A binder for this site on a DUF424 family protein from Candidatus Thermoplasmatota had to solve two chemical problems at once. The target's strands and a neighboring helical segment presented aromatic and aliphatic side chains that could be shielded from water, but among them lay carboxylates, amides and backbone groups that are costly to bury without a polar partner.

The target sequence was: MNQEGGDTVSQAKKICIKMYVVGNEIMVAACDAELVGKTLKDGDINFKVSKDFYYDIQGDMKMLEEHLQKATIANLVGERCVKCGVEMGLIMEENILIIDGVPHAQFALMI

The starting binder was a nanobody (VHH): EVQLVESGGGVVQPGGSLRLSCVASRIPFGINMMAWYRQTPGNQRDWLATIFIFGYTDYADSVKGRFTVSRDNAKNTVYLQMNSLRPEDTALYYCRDPQGDYWGQGTLVTVSS

Computed backbone of the complex, before any changes:
């Protein structure tokens, strides 16, 4: 019998989201929930997944998708968040940056 | 270690102009957004402007039309062109990488007769 891993699966699906109104733009900052507060290091590059920037609410991939449908700009960190952007056609795989093994990507709709 | 280094502050008369620079190092080049803030002795930090990696910009109402943010990706440098300066623009000016929550040390702008 499989061990019931419901809380492990729930944890792995969780993401953090923060929504910003920046002039006439709607920016969504989102990251895989386990990344909040971590500093990603790759060679000389340092990137902190700042709680203040990425975290207002915690949600699932459906909530992220709903936020991204409204976004004109997005900043995504983590495999799940970036994969969501790719599957929605907003992120091209060629434009994903890998930092410390973690994908990062951004988009703006006017492009 | 990430460094954001502002420069170009100084003393200028009302109605004058000044250009600030911020050189960023050790952040992922080509993907950082950058913002400018200022802080007066009353200790409130006010957002002024943001520039995105695709060249989009946004401004606080208090500086719109007078300040222009721009960047030179080849030099990893962000600029703030400040025109029509007023005494109330006197402040310590900071650049910031909001997504990494990195701040510069600031450069002082004084607008006085």
């Amino acid at each position: 019998m499989n061990q019931e891993g419901g809380d492990t699966v729930s944890q792995a699906k969780k993401i953090c989201i923060k929504m910003y109104v920046v002039g006439n733009e709607i920016m969504v900052a989102a990251c895989d929930a386990e990344l909040v507060g971590k500093t990603l290091k790759d060679g000389d590059i340092n990137f902190k997944v700042s709680k203040d920037f990425y975290y207002d609410i915690q949600g699932d991939m459906k909530m992220l998708e709903e936020h991204l449908q409204k976004a004109t700009i997005a900043n995504l960190v983590g495999e799940r968040c970036v994969k969501c952007g790719v599957e929605m056609g907003l992120i091209m795989e060629e434009n994903i940056l890998i930092i410390d093994g973690v994908p990062h990507a951004q988009f703006a709709l006017m492009i | 270690e990430v460094q954001l280094v502002e420069s170009g502050g100084g003393v200028v008369q009302p109605g004058g102009s000044l250009r600030l620079s911020c050189v960023a190092s050790r952040i992922p080049f080509g993907i950082n957004m950058m913002a400018w803030y200022r802080q007066t002795p009353g200790n409130q930090r006010d957002w002024l402007a943001t520039i995105f990696i695709f060249g989009y910009t946004d401004y606080a109402d208090s500086v719109k039309g007078r300040f222009t943010v721009s960047r030179d990706n080849a030099k990893n440098t962000v600029y703030l062109q400040m025109n029509s300066l007023r005494p109330e623009d006197t402040a310590l000016y900071y650049c910031r990488d909001p997504q990494g929550d990195y701040w510069g040390q600031g450069t002082l702008v004084t607008v006085s007769s």

Residues were numbered sequentially along each chain, without an antibody numbering scheme. All structures and outcomes were computed, so each ranking reflected a predicted interface and no laboratory measurement. Each mutant was made from the best design so far, the incumbent, and replaced it only by ranking higher.

The first mutant changed Phe54 to Leu in CDR2, one of the nanobody's three binding loops, and ranked lower. The phenylalanine had rested against target Gln106, Phe107 and Ala108, whereas the mutant could not be placed reliably on the target. Leucine is also hydrophobic, so the breadth or flatness of the ring probably mattered.

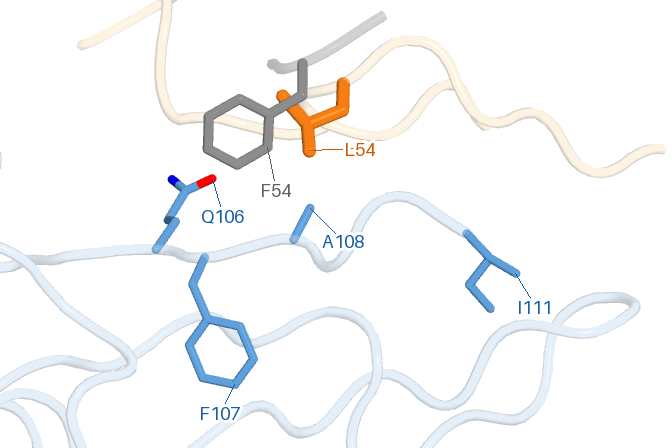
Phe54 to Leu, with the old side chain in gray, the new one in orange, and target Gln106, Phe107 and Ala108 in blue. Dashes in these pictures mark polar contacts in a single prediction; the description keeps to bonds found in a majority of the models.

Changing Gln99 to Phe in CDR3 gave a far lower rank. Glutamine had lain against target Phe53 and hydrogen-bonded to target Asn75. No dependable pose emerged with phenylalanine, whose ring cannot form that bond and may have been too bulky for the space.

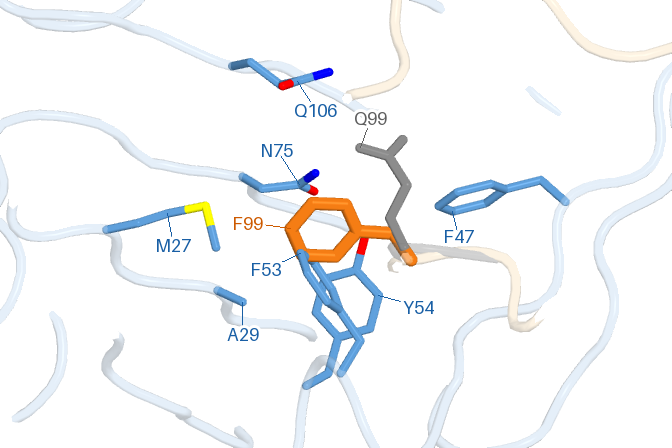
Gln99 to Phe, overlaid on the earlier pose near target Phe47, Phe53, Tyr54 and Asn75.

In CDR1, the substitution Pro28 to Val ranked far lower. Proline had nestled among target Ile45, Phe47 and Ile99, and its replacement left the binder's position uncertain. Because valine is similarly small and nonpolar, the loss may have involved proline's ring shape or its restraint on the backbone.

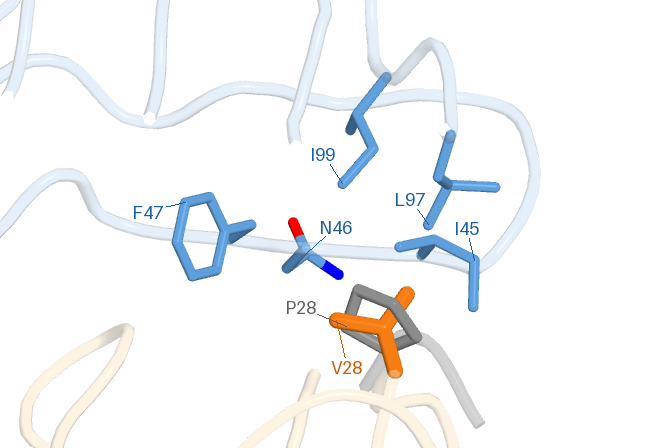
Pro28 to Val, overlaid on the earlier pose beside target Ile45, Phe47 and Ile99.

The next mutant combined Phe52 to Met in CDR2 with Pro98 to Leu and Tyr102 to Lys in CDR3, and ranked far lower. Binder Phe52 had covered target Val22, Met27 and Ile73, Pro98 had met target Phe53, and Tyr102 had only grazed the surface. With three changes and no trustworthy pose, the cause could not be isolated.

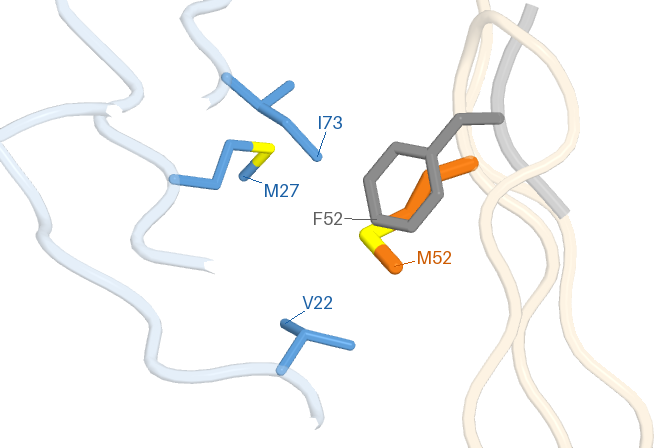
Phe52 to Met, with target Val22, Met27 and Ile73.

The CDR3 substitution Asp101 to Ser ranked higher and was carried forward. Aspartate had brushed target Ser50; serine lightly touched both Ser50 and Asp52, and the backbone of binder Gln99 gained a hydrogen bond to target Ser50. Removing a negative charge near the target's Asp52 plausibly eased repulsion, while the small replacement let the loop settle.

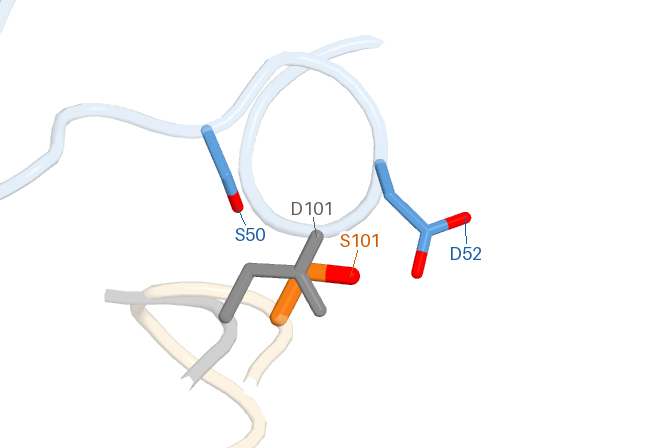
Asp101 to Ser, with target Ser50 and Asp52.

Three CDR1 substitutions, Ile27 to Ser, Pro28 to Phe and Ile31 to Tyr, together ranked far below the new incumbent. Binder Ile27 had made little contact, but Pro28 had fitted against target Ile45 and Phe47, and Ile31 against target Phe47 and Leu97. Two added aromatic rings may have crowded this patch, although the model was too uncertain to show it.

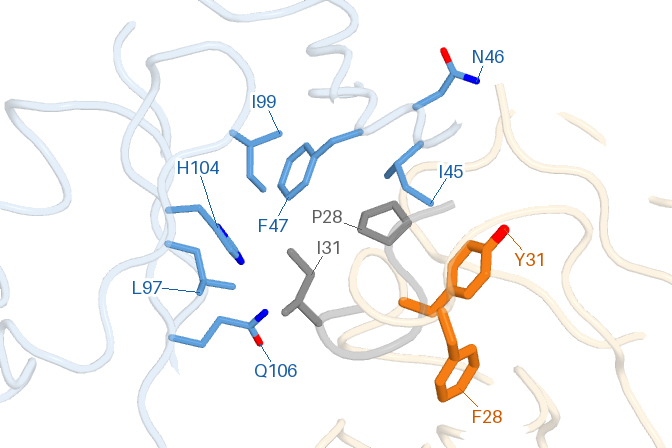
Ile31 to Tyr and Pro28 to Phe, overlaid on the earlier pose near target Ile45, Phe47 and Leu97.

Arg26 to Tyr in CDR1, made with Arg96 to Lys and Pro98 to Leu in CDR3, ranked higher, and all three were kept. Tyrosine preserved the backbone pairing with target Asn46, added another hydrogen bond to it through the backbone, and lay against target Asp44. Lysine formed a salt bridge with target Asp52, which the incumbent's arginine had scarcely reached. Leucine met target Phe53 as proline had, while binder Gln99 lost its hydrogen bond to target Asn75. The gains apparently outweighed that loss, though no single substitution could be credited. Leu98 had also appeared in a lower-ranking mutant, illustrating how little a combination reveals about each member.

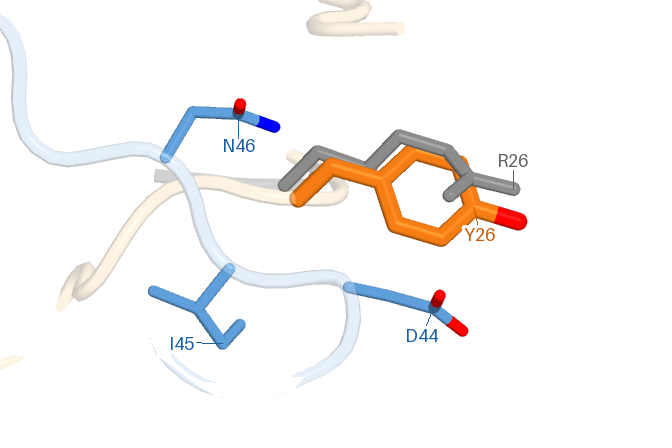
Arg26 to Tyr, with target Asp44, Ile45 and Asn46.

A mutant carrying Ile31 to Ala, Leu98 to Phe and Tyr102 to Phe ranked far lower and had no well-defined pose. Isoleucine had contacted target Phe47, Leu97 and His104, a surface that alanine's methyl group would probably leave partly bare. The two CDR3 changes could also have disturbed packing against target Phe53 and Lys48.

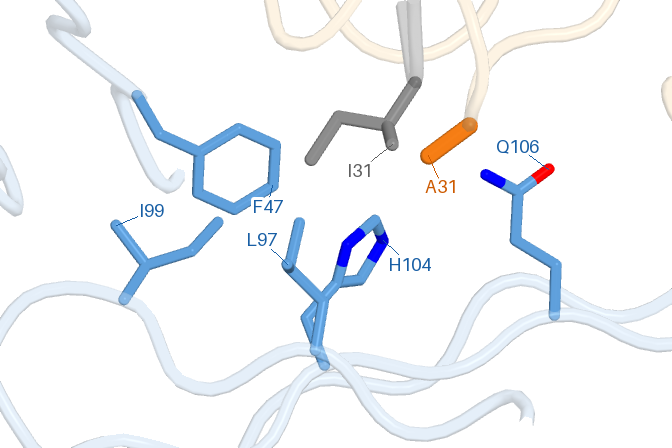
Ile31 to Ala, with target Phe47, Leu97, His104 and Gln106.

With Met33 to Pro in CDR1 and Phe52 to Asn and Tyr56 to Ile in CDR2, the design ranked far higher and became the incumbent. Proline retained contact with target Phe53 but gave up Met27. Asparagine only skimmed target Ile73, where phenylalanine had covered both Val22 and Ile73. Isoleucine kept tyrosine's contact with target Glu25 and reached Ile73, but lost a hydrogen bond to the target backbone at Leu109.

These local exchanges did not readily explain so large a gain. Elsewhere, however, binder Gln99 acquired packing against target Phe47 and a hydrogen bond to the backbone of target Lys48. The three smaller side chains may jointly have allowed CDR3 to sit more snugly.

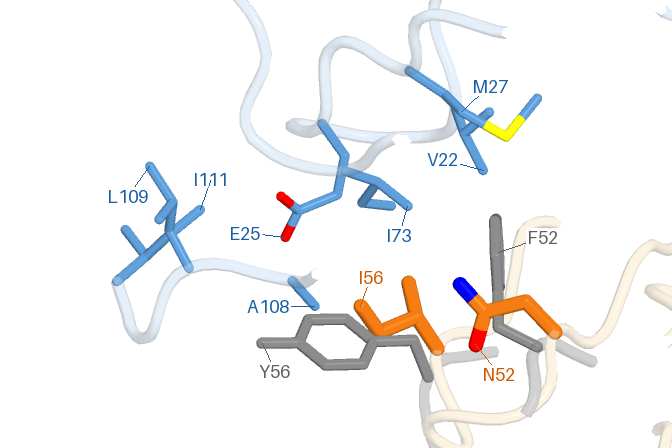
Tyr56 to Ile and Phe52 to Asn, with target Val22, Glu25, Ile73 and Leu109.

Pro33 to Phe, Phe54 to Val and Tyr102 to Ala, one change in each loop, ranked far lower. The old residues had contacted target Phe53, the stretch from Gln106 to Ala108, and Lys48, respectively. No reliable complex was predicted; removal of the binder's Phe54 ring, already unfavorable alone, was one likely contributor.

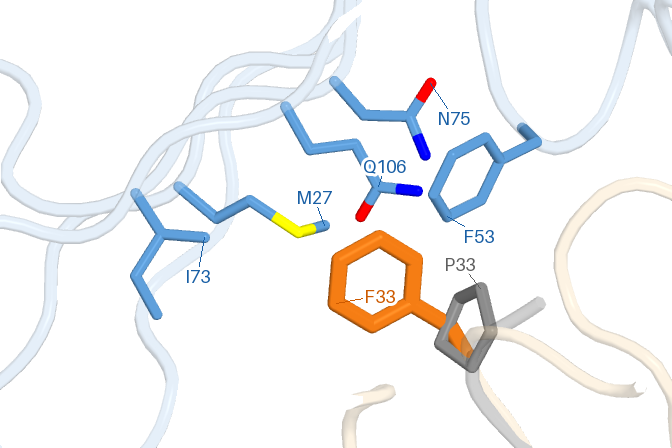
Pro33 to Phe, overlaid on the earlier pose near target Met27, Phe53 and Ile73.

When Phe54 to Leu was joined by Gly100 to Val and Tyr102 to Asn, the rank was far lower and the pose unresolved. The mutant lacked the rings that had met target Phe107 and Lys48. Glycine had hardly touched the target, but a branched valine might have strained the CDR3 backbone.

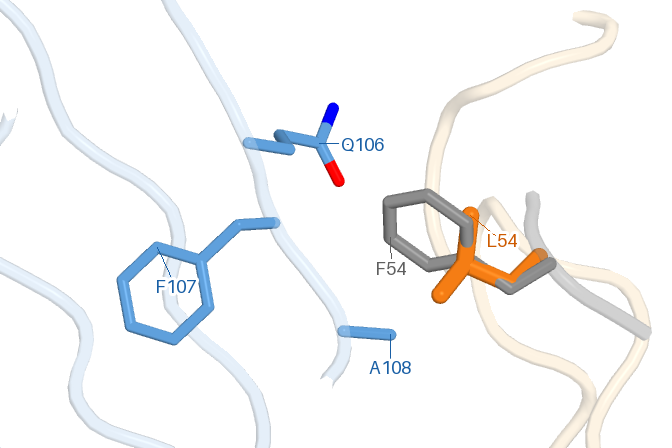
Phe54 to Leu, overlaid on the earlier pose beside target Gln106, Phe107 and Ala108.

The combination of Tyr26 to Val, Asn32 to Arg and Lys96 to Ala ranked far lower. It removed the ring lying on target Asp44 and the charge paired with target Asp52, and put a long cation where asparagine had grazed target Phe47. Any of these might explain why the binder found no clear placement.

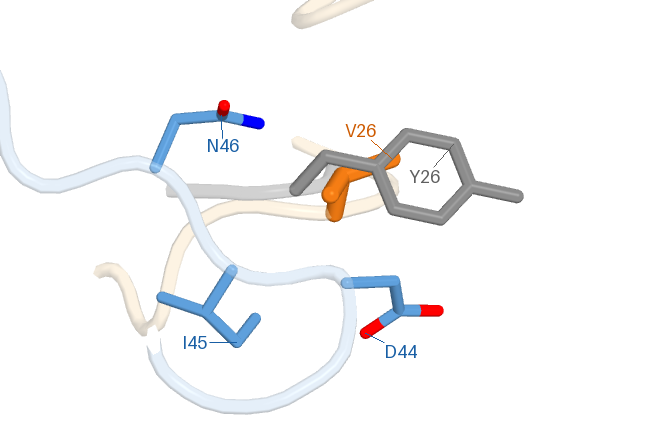
Tyr26 to Val, overlaid on the earlier pose beside target Asp44, Ile45 and Asn46.

Next came Ile31 to Phe, Gln99 to Phe and Gly100 to Asn, which ranked far lower and yielded no credible pose. In the incumbent, Gln99 touched target Phe47, Phe53 and Tyr54 while hydrogen-bonding to the backbone of target Lys48. Despite those aromatic neighbors, the position seemed to suit a slender polar side chain, as the earlier single substitution had suggested. Added bulk at binder positions 31 and 100 may have compounded the loss.

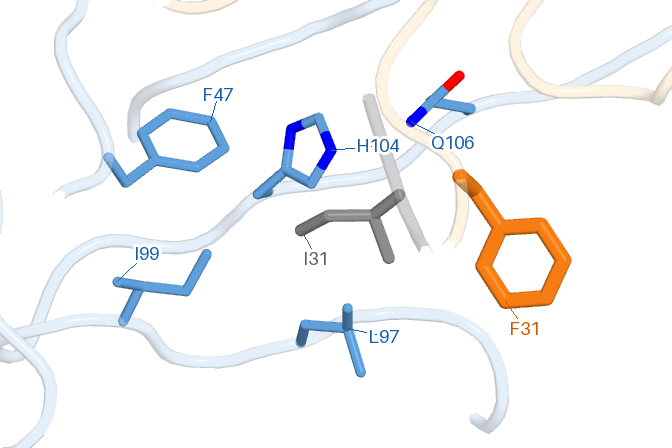
Ile31 to Phe, overlaid on the earlier pose near target Phe47, Leu97 and Gln106.

Changing Asn32 to Leu, Ile56 to Phe and Ser101 to Tyr placed the design far below the incumbent. Serine had by then formed a hydrogen bond with target Asp52, and isoleucine had fitted against target Glu25 and Ile73. The new contacts were uncertain, but tyrosine holds its hydroxyl much farther from the backbone and probably could not stand in for serine.

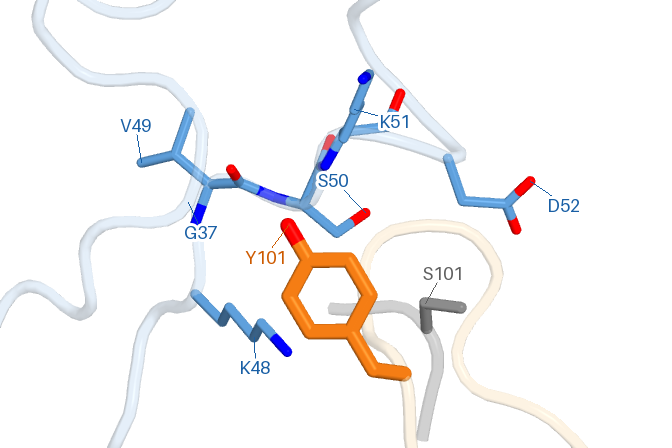
Ser101 to Tyr, overlaid on the earlier pose near target Lys48, Ser50 and Asp52.

Ile27 to Asp, Pro28 to Phe and Ile53 to Val together ranked far lower, without a settled pose. The mutant introduced a charge near target Ile45, replaced the proline lying on target Ile45 and Phe47, and shortened a CDR2 side chain that had met target Gln106. Each was a plausible liability.

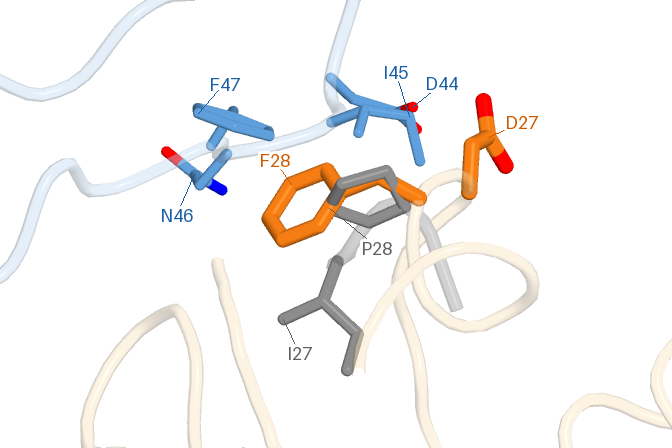
Pro28 to Phe and Ile27 to Asp, overlaid on the earlier pose beside target Asp44, Ile45 and Phe47.

A mutant with Tyr26 to Arg, Phe54 to Met and Asp58 to Val ranked far lower. Here the predicted pose allowed a direct comparison. Arginine kept both backbone hydrogen bonds to target Asn46 but no longer lay against Asp44. Methionine met target Ala108 without covering Gln106 or Phe107. Valine still touched target Val22 but lacked aspartate's hydrogen bond to the backbone of Gly23, and binder Ile56 lost its packing against target Ile73. Thinner contact across two loops probably accounted for the decline.

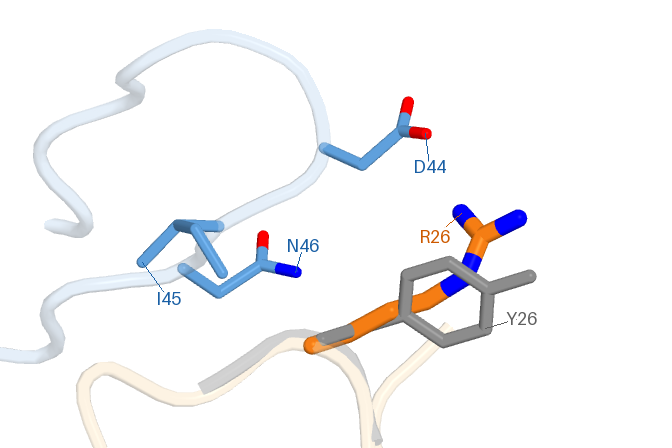
Tyr26 to Arg, with target Asp44, Ile45 and Asn46.

Pro28 to Phe and Ile53 to Val, this time accompanied by Tyr102 to Ile, ranked far lower. The replaced residues had contacted target Ile45, Phe47, Gln106 and Lys48, and their successors could not be positioned with confidence. The result fitted a preference for proline at binder position 28 without isolating it.

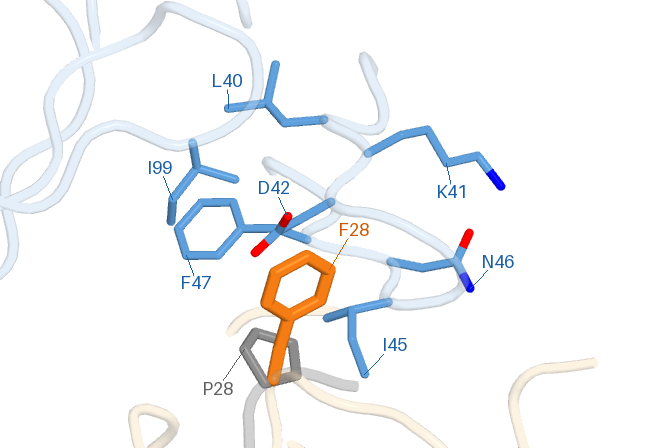
Pro28 to Phe, overlaid on the earlier pose near target Ile45, Phe47 and Ile99.

For Asn32 to Asp, Gly100 to Met and Tyr102 to Trp, the rank was far lower and the arrangement of the complex doubtful. Of the old residues, only tyrosine had made substantial contact, with target Lys48. A charge near target Phe47 or extra bulk in CDR3 might have been responsible.

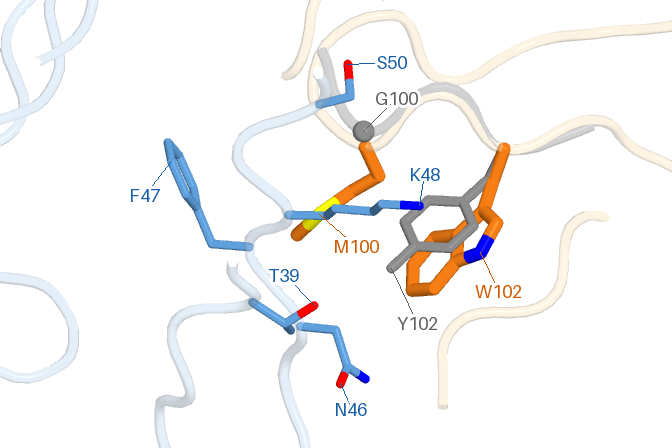
Gly100 to Met and Tyr102 to Trp, overlaid on the earlier pose near target Asn46, Lys48 and Ser50.

Combining Phe54 to Val, Lys96 to Gln and Gly100 to Phe gave a far lower rank and no dependable pose. Valine was unlikely to span target Gln106 to Ala108, neutral glutamine could not form the salt bridge with target Asp52, and phenylalanine added a ring where there had been no side chain. Their separate effects remained unknown.

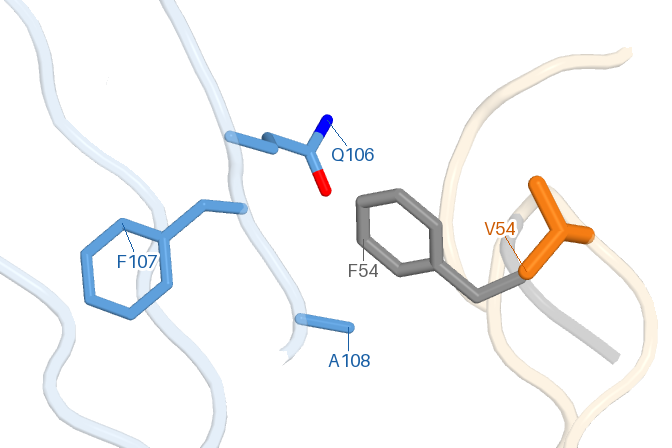
Phe54 to Val, overlaid on the earlier pose beside target Gln106, Phe107 and Ala108.

The best design overall therefore carried Arg26 to Tyr, Met33 to Pro, Phe52 to Asn, Tyr56 to Ile, Arg96 to Lys, Pro98 to Leu and Asp101 to Ser. It ranked far higher than the starting nanobody, and its interface was predicted with confidence.

Its sequence was: EVQLVESGGGVVQPGGSLRLSCVASYIPFGINPMAWYRQTPGNQRDWLATINIFGITDYADSVKGRFTVSRDNAKNTVYLQMNSLRPEDTALYYCKDLQGSYWGQGTLVTVSS

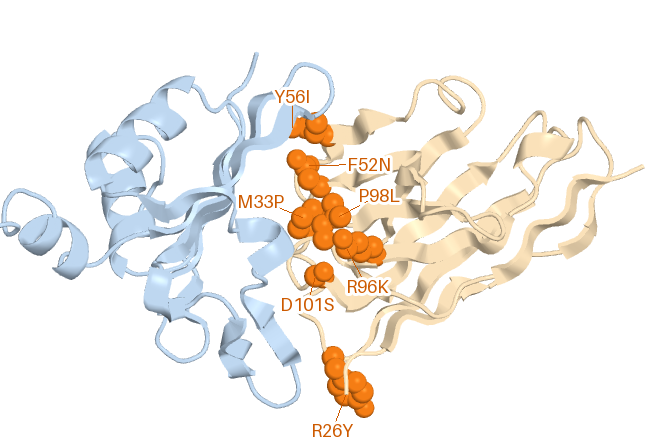
The whole final complex, with the target in pale blue, the binder in pale orange, and side chains that differ from the start as orange spheres.

In CDR1, the predictions favored compact nonpolar residues, Pro28 and Ile31, over target Ile45, Phe47 and Leu97, with Tyr26 resting on target Asp44 and pairing its backbone with target Asn46. In CDR2, they favored the aromatic Phe54 across target Gln106 to Ala108, an aliphatic Ile56 at target Ile73, and a hydrogen-bond acceptor, Asp58, facing the backbone of target Gly23. Around target Phe53, they favored nonpolar Pro33 and Leu98 beside the polar Gln99, while target Asp52 was best met by a positive Lys96 and a small, neutral Ser101.

Single substitutions supported the preferences at binder positions 28, 54, 99 and 101; the others rested on contacts and combined changes. The predictions argued most directly against replacing Pro28, giving up the Phe54 ring, putting phenylalanine at position 99, or leaving a carboxylate at position 101. Every mutant that altered binder Ile31, Asn32, Gly100 or Tyr102 also ranked far lower, which counseled caution at those positions, although none was changed alone.